# Fitting a nanobody to a flatworm DNAJC13 protein

The surface this nanobody covers is built around a few β-strands carrying tyrosines, leucines and a cysteine, with helices and loops adding charged side chains nearby. It belongs to a DnaJ homologue subfamily C GRV2/DNAJC13 N-terminal domain-containing protein from Platyhelminthes, and the sequence used may be a single domain of it.

Target: MRRSCMQHNRELYCYLVTKISWKGSYKRLLTVGTMGVTTYNKDTLRVTNQWPYSEIYSVRPDPNIKSSQPQLQRLILTVVDNNRKRHELTFASEYRVEVLTDLLRFRDRFGDRLKQFPVSDHYLLIL

Starting nanobody (VHH, 122 residues): QVQLQESGGGSVQAGGSLTLSCAASGYTEKPLQSGWFRQAPGKENEGVAAIKTSTGSTTYADSVKGRFTISRDNAKDTVYLRMNSLKPEDTAIYYCASVFKRPGSPRMRMYWGQGTQVTVSS

Predicted structure:
Amino acid sequence: MRRSCMQHNRELYCYLVTKISWKGSYKRLLTVGTMGVTTYNKDTLRVTNQWPYSEIYSVRPDPNIKSSQPQLQRLILTVVDNNRKRHELTFASEYRVEVLTDLLRFRDRFGDRLKQFPVSDHYLLIL
Amino acid sequence: QVQLQESGGGSVQAGGSLTLSCAASGYTEKPLQSGWFRQAPGKENEGVAAIKTSTGSTTYADSVKGRFTISRDNAKDTVYLRMNSLKPEDTAIYYCASVFKRPGSPRMRMYWGQGTQVTVSS
Repeated sequence: MRRSCMQHNRELYCYLVTKISWKGSYKRLLTVGTMGVTTYNKDTLRVTNQWPYSEIYSVRPDPNIKSSQPQLQRLILTVVDNNRKRHELTFASEYRVEVLTDLLRFRDRFGDRLKQFPVSDHYLLIL
Repeated sequence: QVQLQESGGGSVQAGGSLTLSCAASGYTEKPLQSGWFRQAPGKENEGVAAIKTSTGSTTYADSVKGRFTISRDNAKDTVYLRMNSLKPEDTAIYYCASVFKRPGSPRMRMYWGQGTQVTVSS
């Protein structure tokens, strides 16, 4: 099976998000594709992370948003590394609902198909 | 549907020059941002250069600064990568990518070309 992270049928949706960490806040382009999730440095377009759906344990809204700042909506992506240790990553996006919806739909739809499958006709019909 | 088509790849001796082109078709808006990436055998994808359409601001990987120049011709919807002083370590498949905002939607889409091979022999 030939693998290429550069083929456009693997990166169907793209969002500007802010990655929030103890080191600071960084702009990222977050893509939801058929093979998994990829993040890029917003300015250089360098790949910063790539997770196949098999490494994504969960994605959920962050319940601790400040009520006075609803535009700072956050989501938590939990990934599992090769040592089976969980890592939580926090992203802020004004499009949190859309990001969560795409992530959950694609993980459920394509989680068993990370190796080869094109985007299915079912995905196109949902859109 | 947006389609990106790279061209200009090929074989060249070390110290030579090539210019890659990435023509966009199938859309009515300019991209927000475009970039060039490369992947050599056995290596991870590397961002090489990026350009923001609105400001013309450019960024480069340290390994290519001073040798490569990214530019955009908005009238032709084409992004270029001029590569000078090529080295064997520049050998890779080069991909262009562009990020578009869909009309009437907060979503963006990222599209990639098929890639073009650049081979630099010593």

Numbering runs sequentially along each chain and follows no antibody scheme. All structures and binding outcomes here come from computation, with nothing measured.

At the start, binder CDR3 residues Pro106 to Met110 lie along target Leu12 to Leu16 and their neighbours. Binder Gln33 in CDR1 and Ala50, Lys52 and Thr59 in CDR2 meet the target loop from Lys42 to Leu45. From the framework, Phe37 and Trp112 rest against target Tyr40. Each round edits the running best, initially this design.

## Round 1: R107F

R107F, in CDR3, sends computed binding sharply down. Binder Arg107 lies against target Tyr13 and Tyr15, hydrogen-bonds to Tyr15 and forms a salt bridge with Asp102. Phenylalanine offers a ring for packing but can make neither polar interaction, which plausibly explains why the variant has no reliable placement on the target.

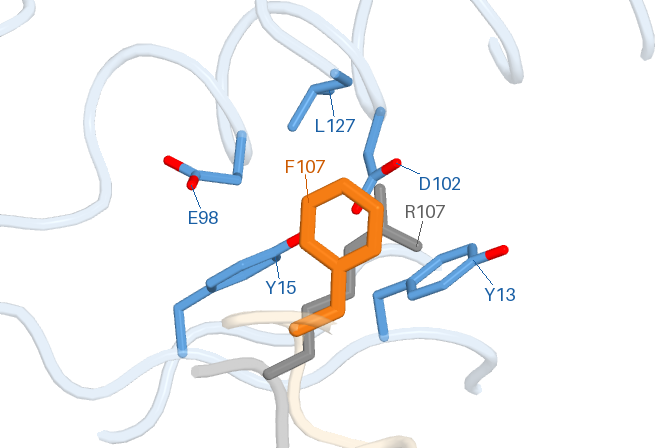
R107F, with the old side chain in gray, the new one in orange, and target residues including Tyr13, Tyr15 and Asp102 in blue. Dashes in these pictures mark polar contacts in a single prediction; the text counts only contacts that most of the models share.

## Round 2: G35E, R109H, Y111N

G35E in CDR1, with R109H and Y111N in CDR3, is predicted to be very damaging. Beforehand, binder Gly35 grazes target Leu45, Arg109 contacts target Tyr13 and hydrogen-bonds to the Leu12 backbone, and Tyr111 has no lasting partner. No convincing complex emerges afterwards. Glutamate may crowd the space glycine leaves, or histidine may lack arginine's reach.

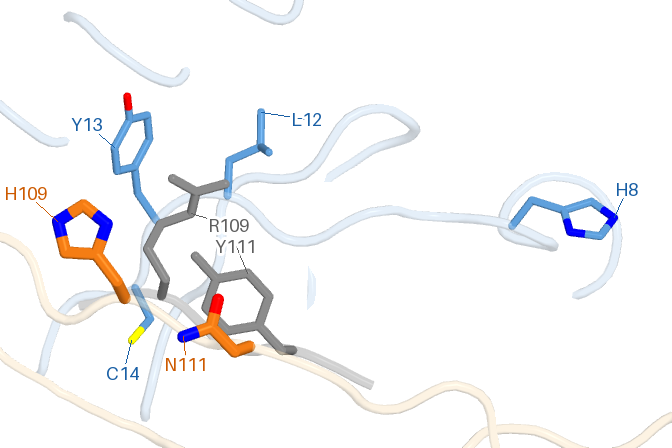
R109H and Y111N, with target His8, Leu12, Tyr13 and Cys14.

## Round 3: K30R, L32I, T53V

With K30R and L32I in CDR1 and T53V in CDR2, the nanobody is expected to be a stronger binder. None of these positions keeps contact with the target before or after, so contacts do not explain the gain. An effect on loop shape is possible, though no single edit can be credited. All three enter the running best.

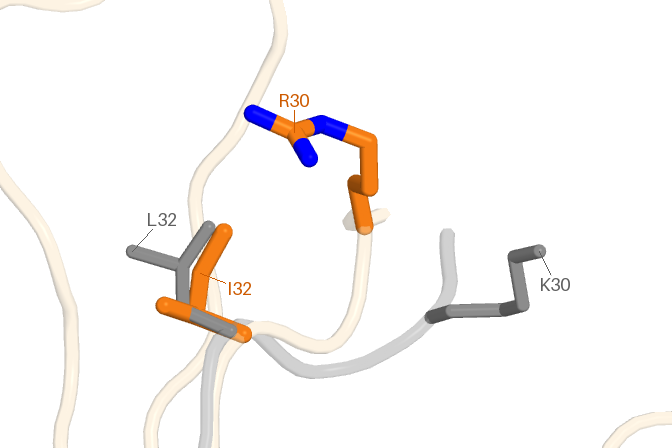
K30R and L32I, with the old binder overlaid on the new pose and no target residue near enough to draw.

## Round 4: G35S, P106S, M108L

The predicted effect of G35S in CDR1 plus P106S and M108L in CDR3 is strongly negative. In the running best, binder Pro106 sits against target Tyr95 and Glu98, while Met108 pairs its backbone with target Cys14 and covers Cys14 to Leu16. The variant's position is uncertain. Serine may loosen a loop that proline stiffens, branched leucine may fit the strand poorly, and even a small side chain at 35 could intrude near target Leu45.

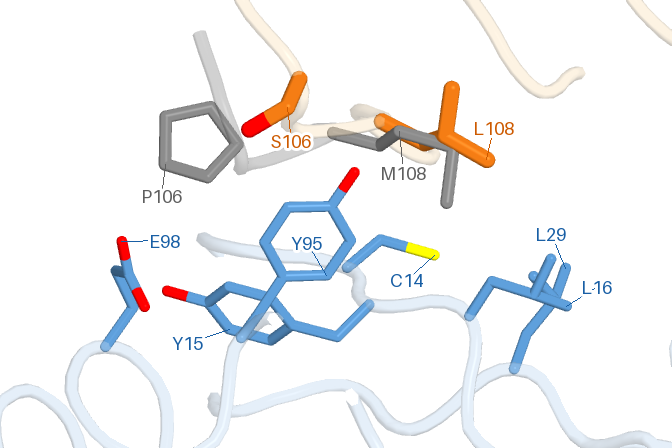
M108L and P106S, with target Cys14, Tyr15, Leu16, Tyr95 and Glu98.

## Round 5: A50L, T59L, R109E

Computed binding falls steeply with A50L and T59L in CDR2 and R109E in CDR3. Binder Ala50 nestles against target Thr44 and Leu45, Thr59 meets target Thr44, and Arg109 meets target Tyr13. The new contacts cannot be assigned with confidence. The leucines may be too bulky beside the target loop, and glutamate brings negative charge near target Glu11.

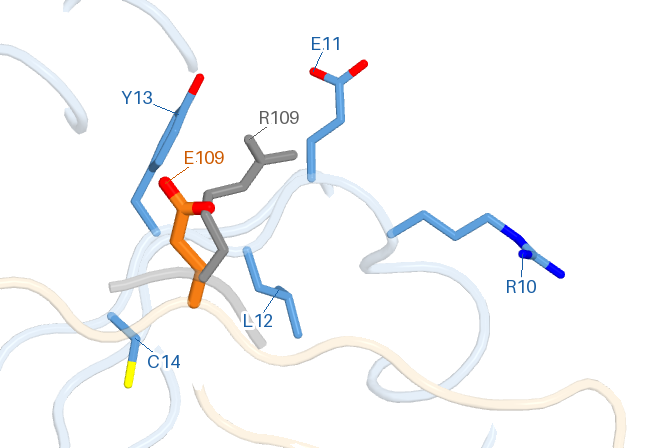
R109E overlaid on the earlier design's pose, with target Arg10 to Cys14.

## Round 6: A50S, P106K, M110I

A50S in CDR2, with P106K and M110I in CDR3, is expected to give a far weaker binder. Binder Met110 shares a backbone hydrogen bond with target Leu12 and fits against Leu12, Thr31 and Tyr40. Isoleucine branches close to the backbone and may not follow the same path. The other edits add polarity beside target Leu45 and remove the proline ring beside target Tyr95. Without a dependable bound structure, each remains a possible cause.

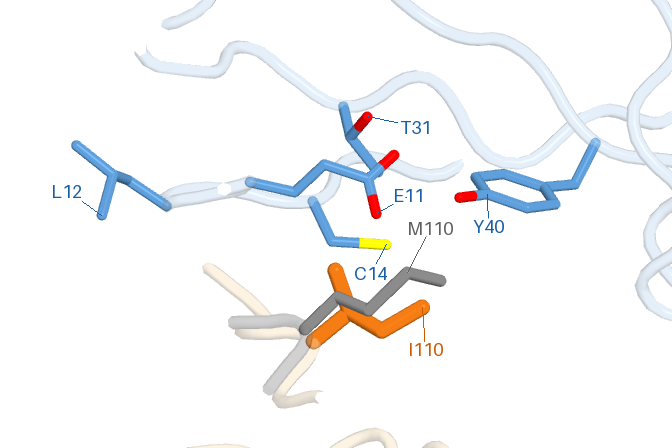
M110I, with target Leu12, Cys14, Thr31 and Tyr40.

## Round 7: A50W, K52D, M108L

A50W and K52D in CDR2, together with M108L in CDR3, are predicted to be severely damaging. Binder Lys52 forms a salt bridge with target Asp43, although it also lies near target Lys42. Aspartate would ease one repulsion while turning that bridge into another. Tryptophan may also overfill the site at 50, and leucine again changes the side chain facing target Cys14 to Leu16. The variant finds no clear binding arrangement.

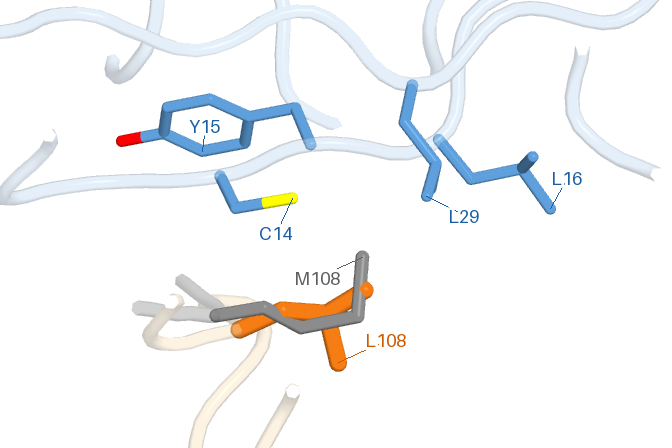
M108L, with target Cys14, Tyr15, Leu16 and Leu29.

## Round 8: R109T

On its own, R109T in CDR3 has a large negative predicted effect. Binder Arg109 leans on target Tyr13, whereas the threonine variant cannot be placed reliably. A long side chain may cover the aromatic ring better than a short, branched one, although this contact hardly accounts for so large a loss.

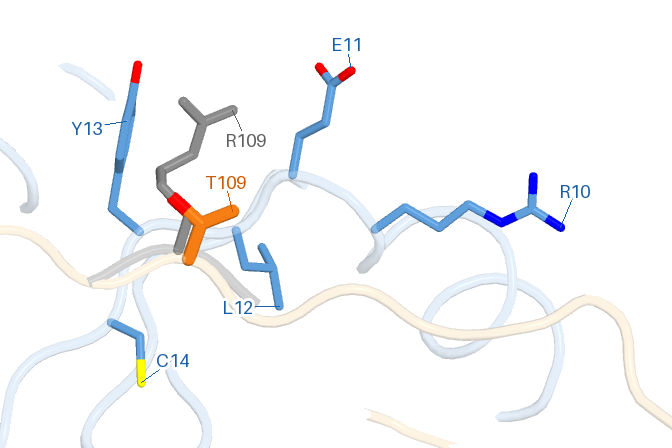
R109T, with target Arg10 to Cys14.

## Round 9: S34L, P106I, R107N

Combining S34L in CDR1 with P106I and R107N in CDR3 takes computed binding far down. Binder Ser34 only brushes target Leu45, while Pro106 and Arg107 are well engaged, and no trustworthy contacts emerge for their replacements. Short, neutral asparagine cannot form the salt bridge to target Asp102. That reading agrees with round 1, though the other edits may contribute.

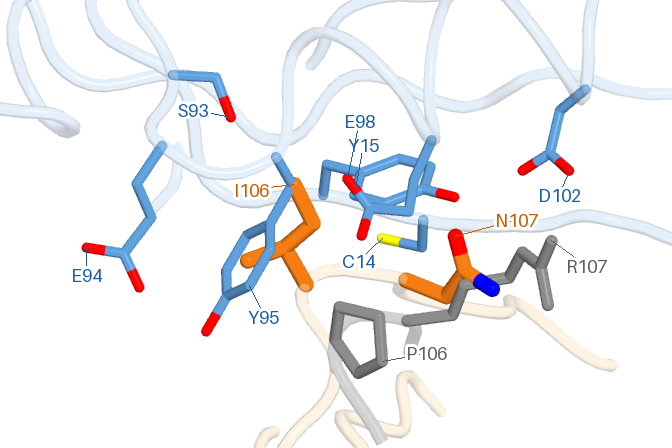
R107N and P106I overlaid on the earlier design's pose, with target Tyr15, Tyr95, Glu98 and Asp102.

## Round 10: S34V, T59V, R107K

A much weaker binder is expected from S34V, T59V and R107K, one in each CDR. The modelled complex is too uncertain to read. Lysine keeps the charge that suits target Asp102 but lacks arginine's flat guanidinium group, which may matter beside target Tyr13 and Tyr15. The valines also remove hydroxyls near target Leu45 and Thr44, so lysine cannot take sole blame.

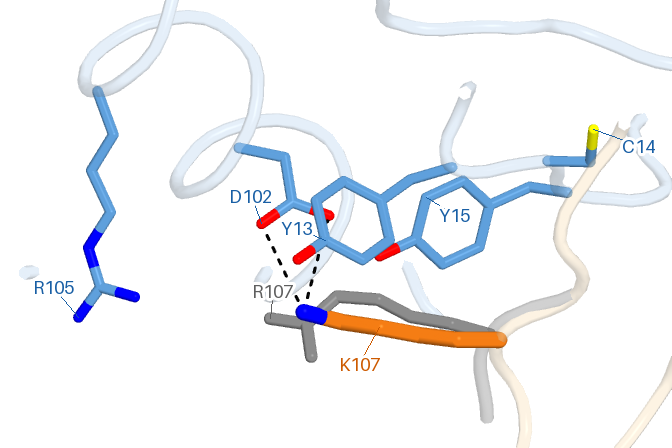
R107K, with target Tyr13, Tyr15, Asp102 and Arg105.

## Round 11: S34G, V99S, P106I

For S34G in CDR1 with V99S and P106I in CDR3, the predicted effect is heavily negative. Binder Val99 makes glancing contact with target Cys14 and Leu29, a nonpolar patch that may suit serine poorly. Adding glycine and removing proline could also make the loops floppier. No settled pose is available to separate these ideas.

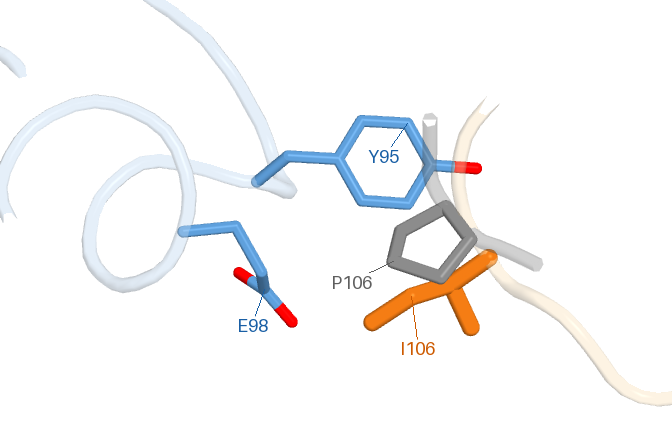
P106I, with target Tyr95 and Glu98.

## Round 12: K52V, P106T, R107S

K52V in CDR2 with P106T and R107S in CDR3 is predicted to be highly damaging. These edits remove the binder's salt-bridge partners for target Asp43 and Asp102, along with the ring that meets target Tyr95. Losing charge pairing at both sites may be why the variant has no well-defined place on the target.

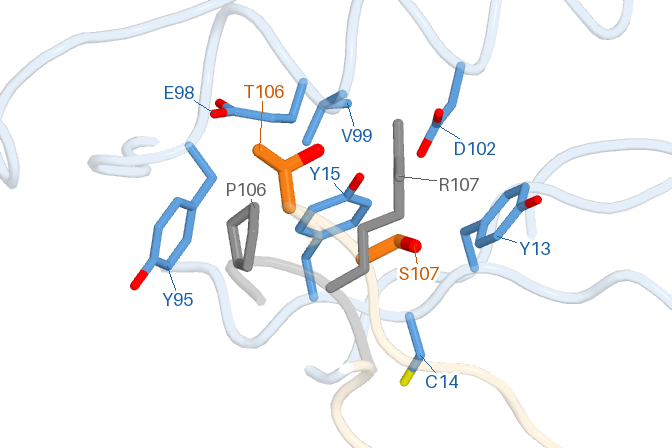
R107S and P106T overlaid on the earlier design's pose, with target Tyr13, Tyr15, Tyr95 and Asp102.

## Round 13: V53A

V53A, in CDR2, is predicted to be tolerated, leaving computed binding about level. Neither side chain holds a contact with the target, which suggests that valine's extra bulk matters little here. The running best keeps Val53.

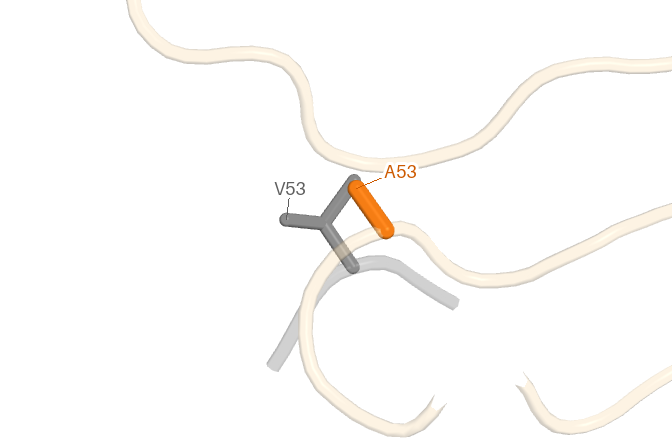
V53A, with no target residue near enough to draw.

## Round 14: V99I

Computed binding goes up with V99I in CDR3. Where binder Val99 only skims target Cys14 and Leu29, Ile99 settles against Cys14. The extra carbon probably fills a small gap while keeping the nonpolar, branched character. Elsewhere, binder framework residue Asn45 gains contact with target Met6. The edit joins the running best.

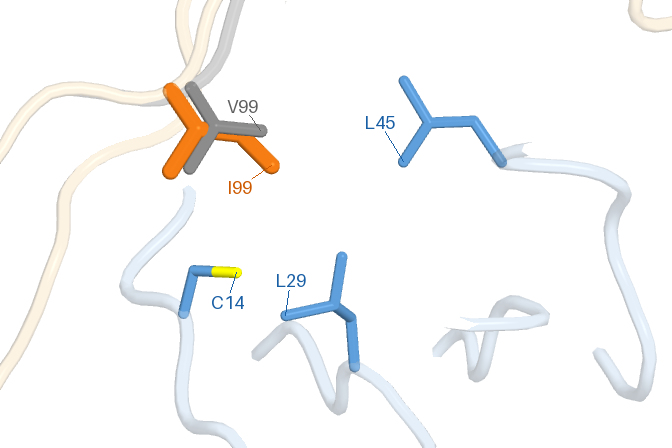
V99I, with target Cys14, Leu29 and Leu45.

## Round 15: A50T, R107W, R109L

A50T in CDR2 with R107W and R109L in CDR3 is expected to make a far weaker binder. Several contacts are nevertheless added: binder Thr50 hydrogen-bonds to the target Asp43 backbone, Leu109 touches target Glu11 as well as Tyr13, and Tyr111 hydrogen-bonds to Glu11. Binder Ile99 and Met108 also reach target Leu45 and Leu16, respectively.

However, binder Trp107 keeps only target Tyr15, giving up Tyr13 and the Asp102 salt bridge. Binder Gln33 loses its hydrogen bond to the target Lys42 backbone, and Phe37 leaves target Tyr40. These losses apparently outweigh the gains, and the edits are not kept.

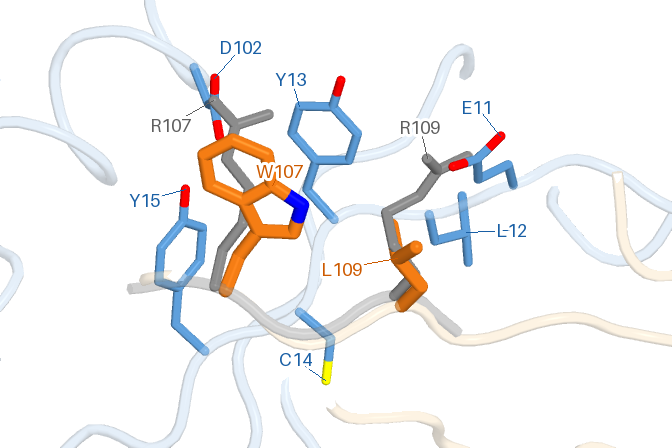
R107W and R109L, with target Glu11 to Tyr15 and Asp102.

## The resulting design: K30R, L32I, T53V, V99I

Overall best: QVQLQESGGGSVQAGGSLTLSCAASGYTERPIQSGWFRQAPGKENEGVAAIKVSTGSTTYADSVKGRFTISRDNAKDTVYLRMNSLKPEDTAIYYCASIFKRPGSPRMRMYWGQGTQVTVSS

This design is predicted to bind far better than the start, with moderate confidence in its modelled interface.

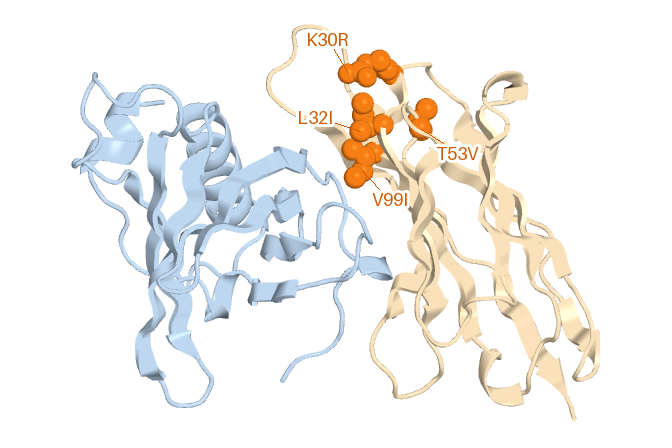
The final complex, with the target pale blue, the binder pale orange, and the K30R, L32I, T53V and V99I side chains as orange spheres.

## What this target wants from a binder

The predictions favor a CDR3 that runs along the target strand, with binder Met108 and Met110 making backbone hydrogen bonds to target Cys14 and Leu12. Single edits support arginine at binder 107, where it combines tyrosine packing with a salt bridge to target Asp102, and arginine at 109 against target Tyr13. They also favor isoleucine over valine at binder 99, beside target Cys14.

At the target's Lys42 to Leu45 loop, the favored design offers hydrogen-bonding Gln33, small Ala50, positive Lys52 and compact Thr59. Rigid Pro106 meets target Tyr95, and the framework aromatics Phe37 and Trp112 cover target Tyr40 and Met6. Support for these side chains and the methionines is less direct, resting on contacts or combined edits. Arg30, Ile32 and Val53 are favored as a group, with alanine tolerated at 53.

The predictions argue most clearly against R107F and R109T. More tentatively, they disfavor other replacements of those arginines, removal of Pro106 or Lys52, branched substitutes for the methionines, and added bulk at binder positions 35 and 50.